Client: What is the target, and how does the starting design sit on it?

Consultant: The target is a DsrE family protein from Sporomusaceae: MAVTESAMAKEGLGKMEKLKALLHINDPGKWRTVVANAKNLLEDVGAEQLELEIVVNATAVNIFDATDQEGNQVMRRLFLEAIRDLAQQDVKIVACRNSLKANAVHEDGVPDFVNIVPVAITRLVVRQTEGYAYVKP

The starting design is an 84-residue minibinder: NDPFSPEALRKTPEGRFLLRKILRAPSLTKQRAAQKVVVAPVGAKFAAVAAANPPDSPETKAAKADYDKESYKLAKIKFDLSLL

Predicted complex (target, then binder):
Amino acid sequence: MAVTESAMAKEGLGKMEKLKALLHINDPGKWRTVVANAKNLLEDVGAEQLELEIVVNATAVNIFDATDQEGNQVMRRLFLEAIRDLAQQDVKIVACRNSLKANAVHEDGVPDFVNIVPVAITRLVVRQTEGYAYVKP
Amino acid sequence: NDPFSPEALRKTPEGRFLLRKILRAPSLTKQRAAQKVVVAPVGAKFAAVAAANPPDSPETKAAKADYDKESYKLAKIKFDLSLL
């Protein structure tokens, strides 16, 4: 568990290494797990030593639909607040434009902290070539 | 002498993380209990006001807003607990 964090703290005197991670969500039912995982990473590693992206595609993008009146609106609000809090700690929230279109989620209504990319899967592949570890909860 | 005492745990990042999880859950549990006590009378007031006034009246809207506010605080505490 914390050997990596302890090693980073001891070696930080001569190095600036960051842990790079991707959390991939394509199922809206996984939002609680993904938010919890991101919070745990921030607590364990620290925001200054973490490069974390949450990459959202498929029906998981529906969390960002400002016009959605279905389901539990209180829970949707709580999840969006938690995701915004993560973004304020420099976690990058990335949404797939193709998925937004496929789910009729209008880009104009997507929160401003969300970074929209044309294709989420391409983002995931590119980041992995840049040393990001891939995690799918 | 106890390696799992709070004092011993504070000495490492791993121990501090564990303390936050251990301490945060009881704190949130206490906050949940306290907020339930707050929500109950506000809910009772909303119910009484709604029974005595039209749904779109200023009185009913104000009582609903108070109830929604305190209910949301309770929902958030429950949500934070679910993330632990």
């Amino acid at each position: 568990m914390a050997v990596t964090e302890s090693a980073m703290a001891k070696e930080g005197l001569g190095k600036m290494e960051k842990l790079k991670a991707l959390l991939h969500i394509n199922d809206p039912g996984k939002w609680r797990t993904v938010v919890a995982n991101a919070k745990n990473l921030l607590e364990d590693v620290g925001a200054e030593q973490l490069e974390l992206e949450i990459v959202v595609n498929a029906t998981a993008v529906n969390i960002f639909d400002a016009t959605d009146q279905e389901g539990n609106q209180v829970m949707r609000r709580l999840f969006l607040e938690a995701i915004r809090d993560l973004a304020q700690q420099d976690v990058k929230i990335v949404a797939c434009r193709n998925s937004l279109k496929a789910n009729a989620v209008h880009e104009d209504g997507v929160p401003d902290f969300v970074n929209i990319v044309p294709v989420a899967i391409t983002r995931l592949v590119v980041r992995q070539t840049e040393g990001y570890a891939y995690v799918k909860p | 002498n106890d390696p799992f005492s709070p004092e011993a745990l504070r000495k490492t990042p791993e121990g501090r993380f564990l303390l936050r999880k251990i301490l945060r859950a009881p704190s949130l549990t206490k906050q949940r209990a306290a907020q339930k006590v707050v929500v109950a009378p506000v809910g009772a007031k909303f119910a009484a006001v709604a029974a005595a006034n039209p749904p779109d009246s200023p009185e009913t809207k104000a009582a609903k807003a108070d109830y929604d506010k305190e209910s949301y605080k309770l929902a958030k505490i429950k949500f934070d607990l679910s993330l632990l």

Every structure and binding outcome here is computed, not measured. The binder leans on a largely helical surface through its third helix. Its Tyr72 packs on target Val74, Arg77 and Leu78 and hydrogen-bonds to Glu81, while its Lys76 rests on Leu78. Binder Phe79 meets target Met75, Leu78, Phe79 and Ala82, and binder Leu83 lies against Val35, Ala36 and Lys39.

Client: In the first round, is the S82L variant a poorer binder?

Consultant: Yes, it is predicted to be poorer. Binder Ser82, on helix 3, only grazes target Arg32, whereas leucine packs against it. That added contact doesn't explain the decline, and the starting sequence remains the working design.

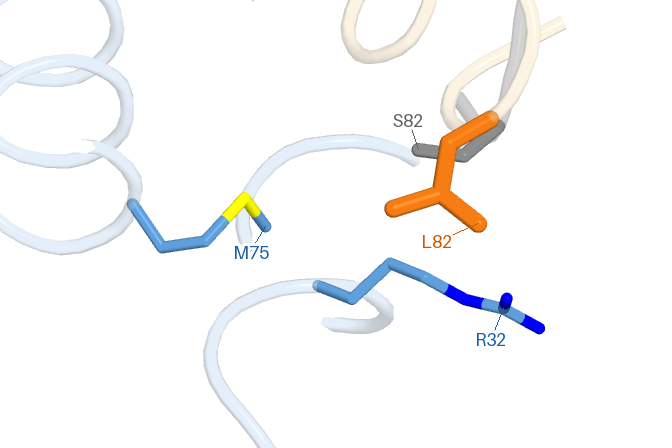
S82L near target Arg32 and Met75, with the old side chain gray, the new one orange and target residues blue. Each close-up shows one of several predicted models, with close polar atoms joined by dashes; the discussion ignores those that don't recur across predictions.

Client: Could F17Y+R20Y+F79L give a tighter hold?

Consultant: No, the predicted hold is far looser, with no reliable placement on the target. On binder helix 2, Phe17 has no lasting contact and Arg20 just brushes target Glu43. Shrinking the well-packed binder Phe79 is the natural suspect, but this round cannot separate the mutations.

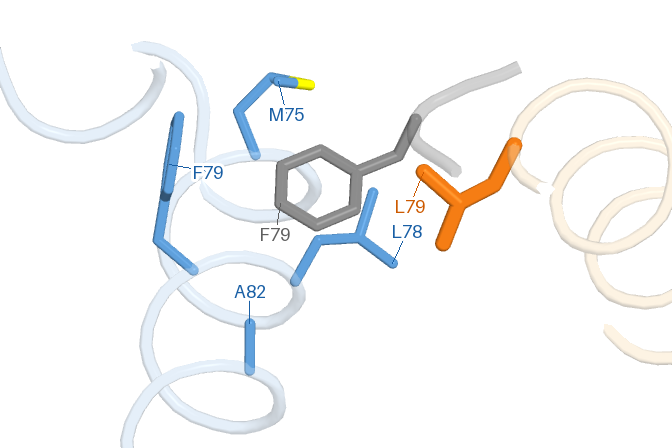
F79L laid onto the earlier pose, with target Met75, Leu78, Phe79 and Ala82.

Client: What is the impact of S82W on binding strength?

Consultant: Predicted strength is about unchanged. Tryptophan reaches beyond serine to pack on target Arg32, Met75 and Phe79, with a backbone hydrogen bond to Arg32. Binder Arg20 also settles against Glu43. These contacts bring no clear gain, so Ser82 stays.

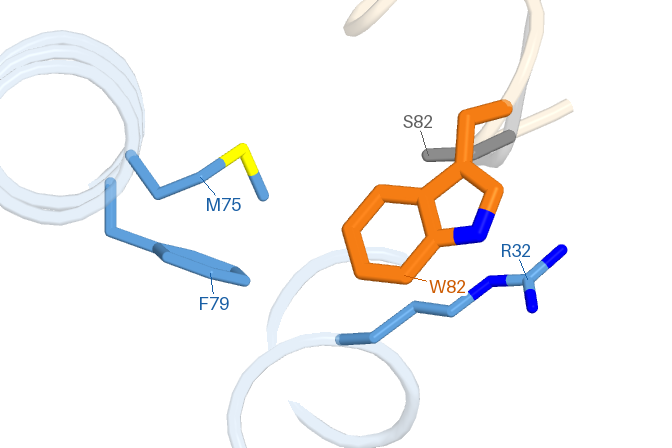
S82W with target Arg32, Met75 and Phe79.

Client: Tell me whether F4L+P26K+L83I affects binding.

Consultant: It seems to: predicted binding improves, and all three enter the working design. Binder positions 4, in a loop, and 26, on helix 2, make no persistent target contact before or after. Ile83 covers target Val35, Ala36 and Lys39 as leucine does, and binder Phe17 now packs on Asp44. The branched isoleucine may fit better, or the other mutations may adjust the fold, but none can be credited alone.

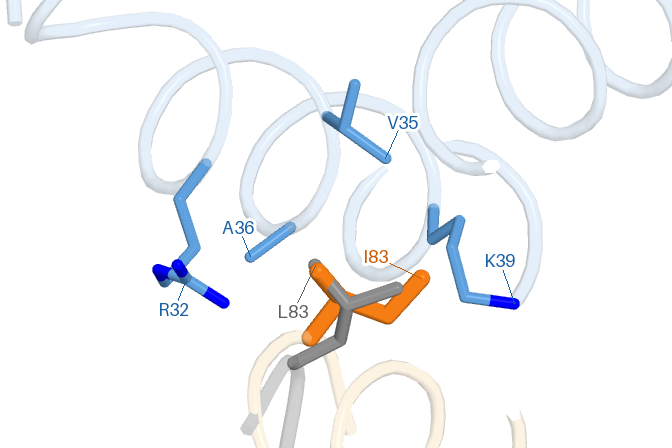
L83I with target Arg32, Val35, Ala36 and Lys39.

Client: Does K21E help or hurt?

Consultant: It hurts in the prediction. Binder Lys21, on helix 2, hydrogen-bonds to target Asn40 and forms a salt bridge with Glu43. Glutamate gives up both and brings a negative charge close to Glu43, probably turning attraction into repulsion. Lysine stays.

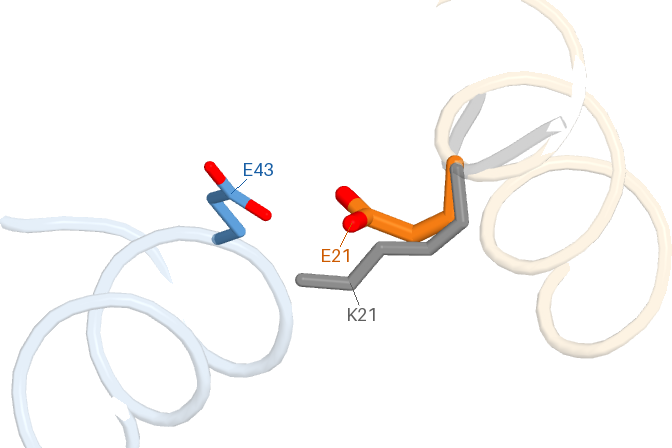
K21E near target Glu43, with the old binder laid onto the new pose.

Client: Should I expect R20Y+Y72F+L84Q to boost binding?

Consultant: No, expect a steep decline. Binder Tyr20 packs on and hydrogen-bonds to target Glu43, which arginine only skims. Phe72 keeps the packing on Val74, Arg77 and Leu78 but loses the hydrogen bond that tyrosine now makes to Arg77. At the binder's tail, Gln84 loses leucine's faint touch on target Asn40. These contacts don't single out a cause, and the set is dropped.

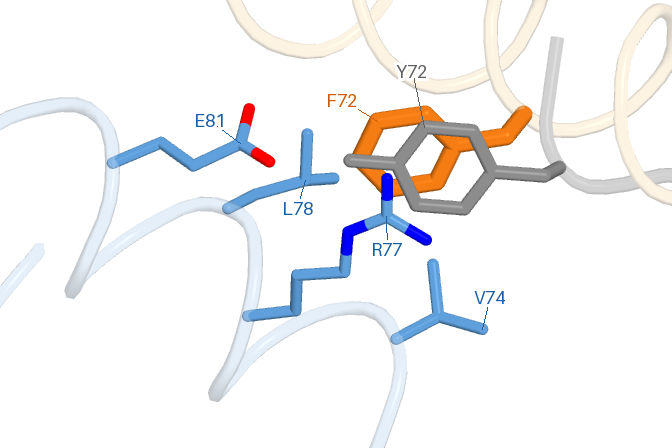
Y72F with target Val74, Arg77, Leu78 and Glu81.

Client: Is the F79M variant a poorer binder than the working design?

Consultant: Yes, far poorer by prediction, with no trustworthy bound arrangement. Methionine is hydrophobic but flexible, and it probably cannot replace the broad, flat ring that binder Phe79 sets against target Met75, Leu78, Phe79 and Ala82.

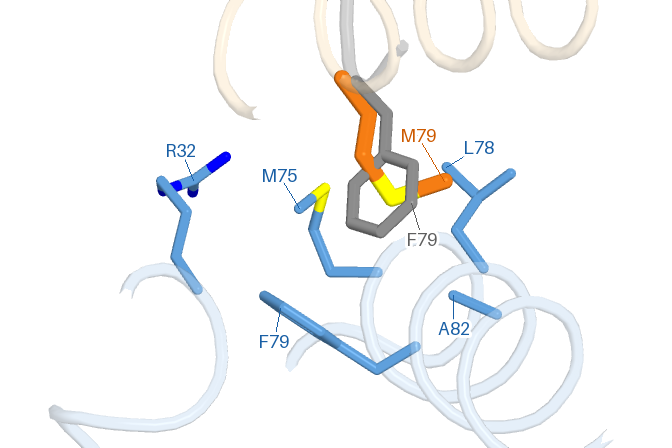
F79M laid onto the earlier pose, with target Arg32, Met75, Leu78, Phe79 and Ala82.

Client: Could Y72F alone tighten the hold?

Consultant: No, the modelled hold stays similar, and Tyr72 is retained. The binder's ring still packs on target Val74, Arg77 and Leu78 without the hydrogen bond to Arg77, so the hydroxyl looks dispensable. The decline with R20Y+Y72F+L84Q therefore probably comes from the other mutations or their combination.

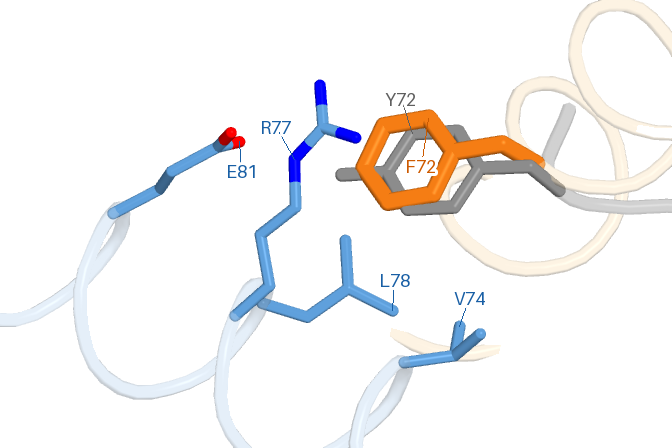
Y72F beside target Val74, Arg77, Leu78 and Glu81.

Client: How does F79N change binding strength?

Consultant: Predicted strength falls sharply, and the complex has no dependable pose. Asparagine is small and polar, so it would leave the greasy patch around target Met75, Leu78 and Phe79 poorly covered, with few partners for its amide. The binder keeps phenylalanine.

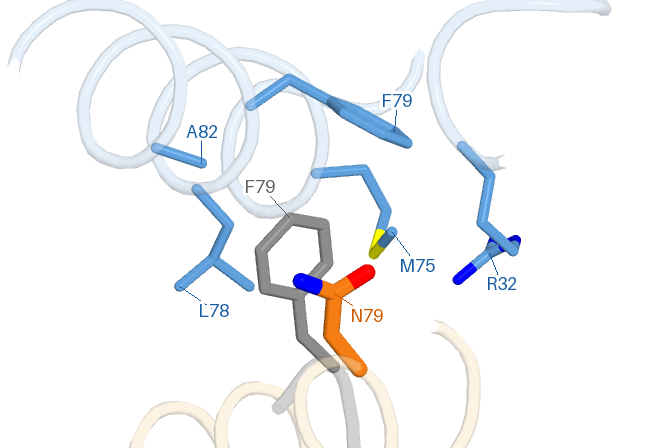
F79N laid onto the earlier pose, with target Arg32, Met75, Leu78, Phe79 and Ala82.

Client: Does I83E affect how the binder binds?

Consultant: It seems to: predicted binding weakens greatly, and no convincing complex emerges. Binder Ile83 packs on target Val35, Ala36 and Lys39. Glutamate might look like a partner for that lysine, but burying a charge against valine and alanine probably costs too much. Isoleucine stays.

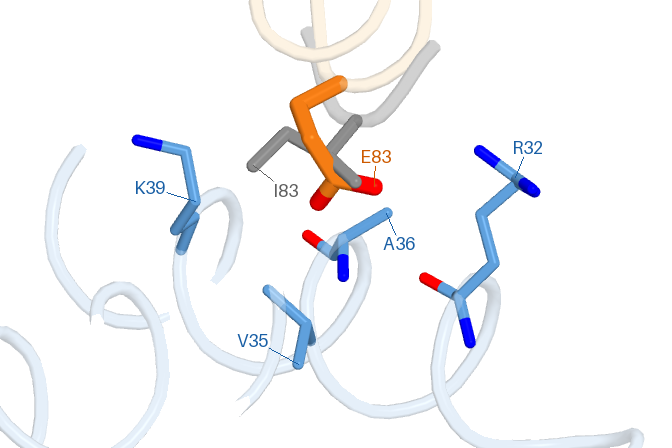
I83E laid onto the earlier pose, with target Arg32, Val35, Ala36 and Lys39.

Client: Does R20Q help or hurt?

Consultant: Neither, by prediction, so arginine remains. Binder Arg20 only brushes target Glu43 here, and glutamine finds no regular partner, so there seems little to lose. A hydrogen bond that binder Ser82 now makes to target Arg32 also disappears without evident cost.

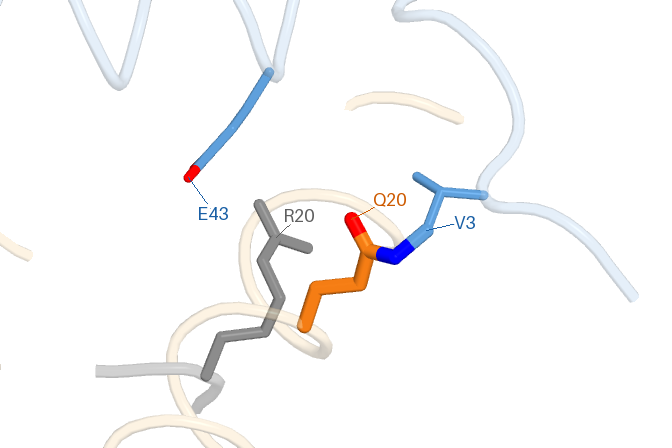
R20Q with target Val3 and Glu43.

Client: Should I expect a boost from P13H?

Consultant: Yes, a boost is predicted, and His13 joins the working design. Proline at this spot on binder helix 2 has no sustained contact with the target. Histidine packs on target Asp44 and hydrogen-bonds to both its side chain and backbone. Its polar ring can donate hydrogen bonds, which proline cannot, and plausibly secures this acidic edge.

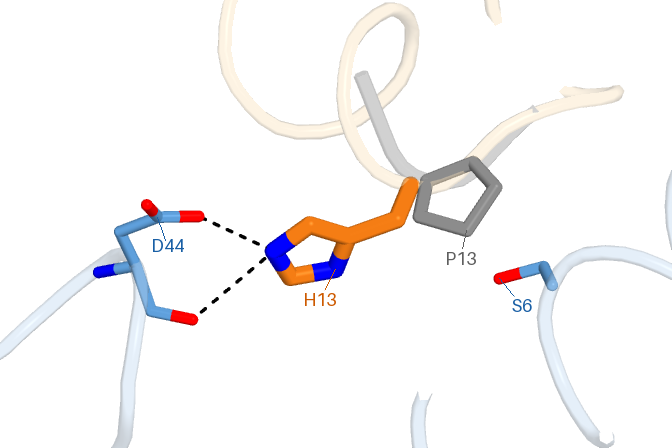
P13H with target Ser6 and Asp44, the old binder laid onto the new pose.

Client: With the current working design as its base, is the S82W variant a poorer binder?

Consultant: No, it is predicted to be better, and Trp82 is carried forward. Binder Ser82 here packs on and hydrogen-bonds to target Arg32. Tryptophan packs there too, makes a backbone hydrogen bond, and spreads its large ring onto target Met75 and Phe79. The same contacts bring no gain in the starting design, so their value seems to depend on the mutations adopted since.

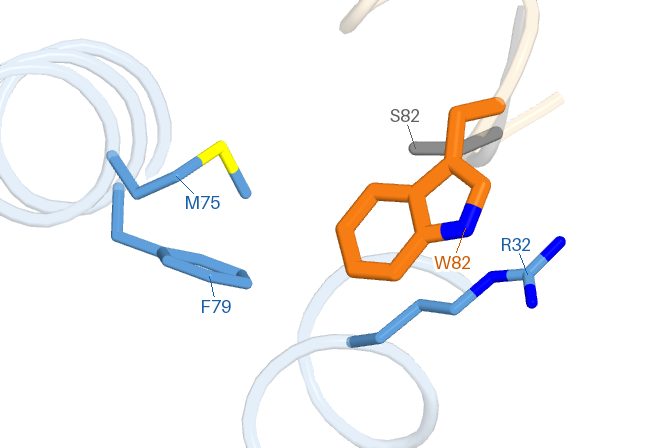
S82W beside target Arg32, Met75 and Phe79.

Client: Could R20Y+R24M+F79Y give a tighter hold?

Consultant: No, a far looser one is predicted, with no credible docking. Arg20 and Arg24 on binder helix 2 both now form salt bridges with target Glu43, and neither replacement is charged. Tyrosine at binder position 79 would also bring a hydroxyl to a hydrophobic patch. Any of these could contribute, and none is kept.

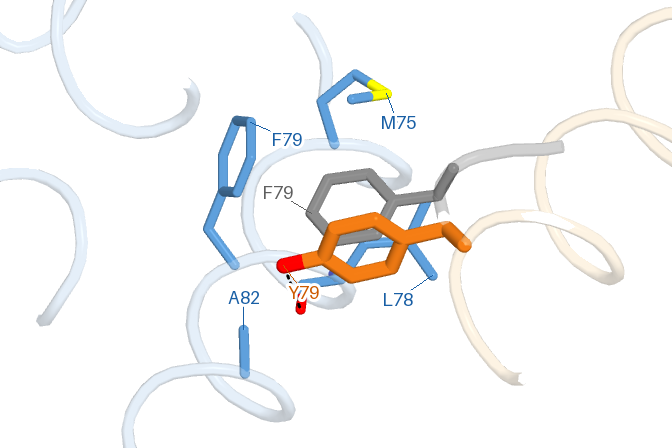
F79Y with target Met75, Leu78, Phe79 and Ala82.

Client: What is the impact of R20E+K21R+A75D?

Consultant: Predicted binding strength decreases, so the set is left behind. Binder Glu20 trades a salt bridge with target Glu43 for a nearby like charge, while Arg21 preserves lysine's hydrogen bond to Asn40. On binder helix 3, Ala75 lightly touches target Val74 and Leu78, and aspartate packs on Val74. Repulsion is plausible, as with K21E, but so is a penalty for setting aspartate against valine.

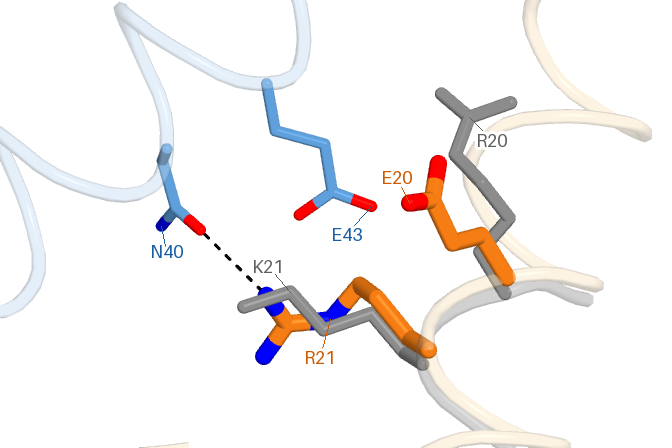
K21R and R20E with target Asn40 and Glu43.

Client: Tell me whether F79L by itself affects binding.

Consultant: It seems to: modelled binding weakens severely. Leucine still reaches target Leu78 and Phe79 but loses Met75 and Ala82. Elsewhere, binder His13 stops packing on target Asp44, and binder Ile83 loses a contact with Arg32. This suggests the phenylalanine, which stays, helps seat both helices.

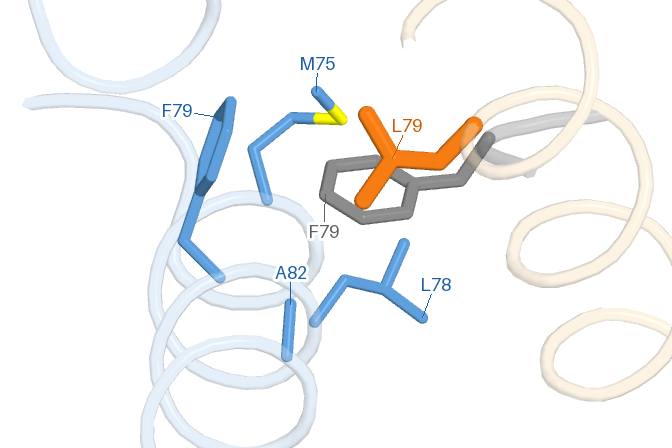
F79L with target Met75, Leu78, Phe79 and Ala82.

Client: Does R16E help or hurt?

Consultant: Neither, in the model. Binder position 16 lies on helix 2, but neither arginine nor glutamate engages the target consistently. Charge reversal is probably tolerated because, unlike at positions 20 and 21, it breaks no pairing with the target. Arg16 remains.

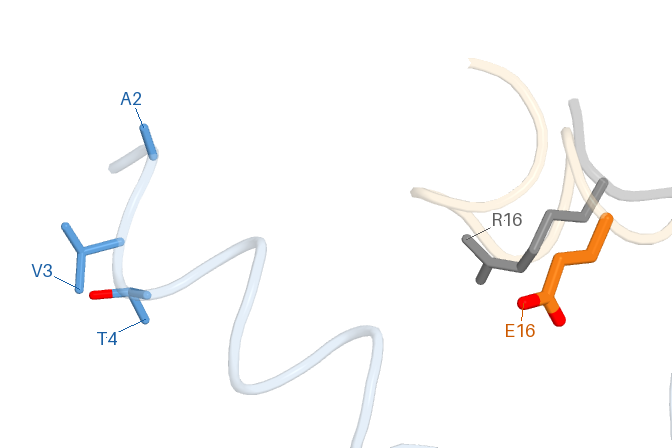
R16E with target Ala2, Val3 and Thr4.

Client: Should I expect Y72S to boost binding?

Consultant: No, expect a large decline. Binder Tyr72 packs on target Val74, Arg77 and Leu78 and now hydrogen-bonds to Arg77 and Glu81. Serine maintains none of this, and binder Ile83 also slips off target Ala36. Since phenylalanine is tolerated in an earlier round, the missing ring is the likely reason. Tyrosine stays.

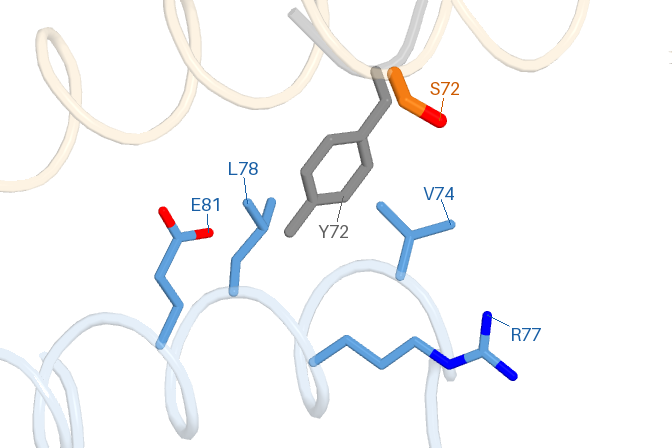
Y72S with target Val74, Arg77, Leu78 and Glu81.

Client: Which design is best overall?

Consultant: The one carrying F4L+P13H+P26K+S82W+L83I, predicted to bind far better than the start, with a confidently modelled interface: NDPLSPEALRKTHEGRFLLRKILRAKSLTKQRAAQKVVVAPVGAKFAAVAAANPPDSPETKAAKADYDKESYKLAKIKFDLWIL

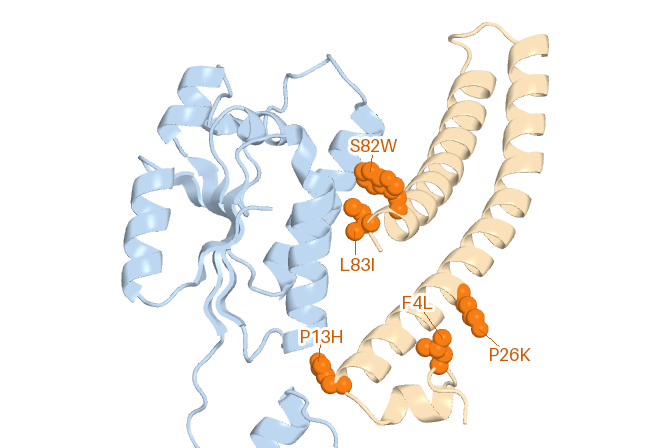
The final complex, with the target pale blue, the binder pale orange and side chains that differ from the start as orange spheres.

Client: So what does this target want from a binder?

Consultant: The predictions favor large hydrophobic side chains along binder helix 3. Position 79 wants phenylalanine against target Met75, Leu78, Phe79 and Ala82. Position 72 wants an aromatic ring on Val74, Arg77 and Leu78, with the hydroxyl apparently optional, and binder Lys76 adds packing on Leu78. Position 83 suits a branched hydrophobic residue such as isoleucine against Val35, Ala36 and Lys39. Tryptophan at 82 bridges target Arg32, Met75 and Phe79, though its benefit depends on the surrounding design.

On helix 2, they favor hydrogen-bond donors and positive charge facing the target's polar, acidic edge. That means binder His13 on Asp44, Lys21 on Asn40, and Arg20 and Arg24 on Glu43, with Phe17 packed alongside. Position 16 looks permissive, as does glutamine at 20 before that salt bridge forms.

The predictions argue against leucine, methionine or asparagine at binder position 79, serine at 72, glutamate at 83, leucine at 82, and negative charge beside target Glu43.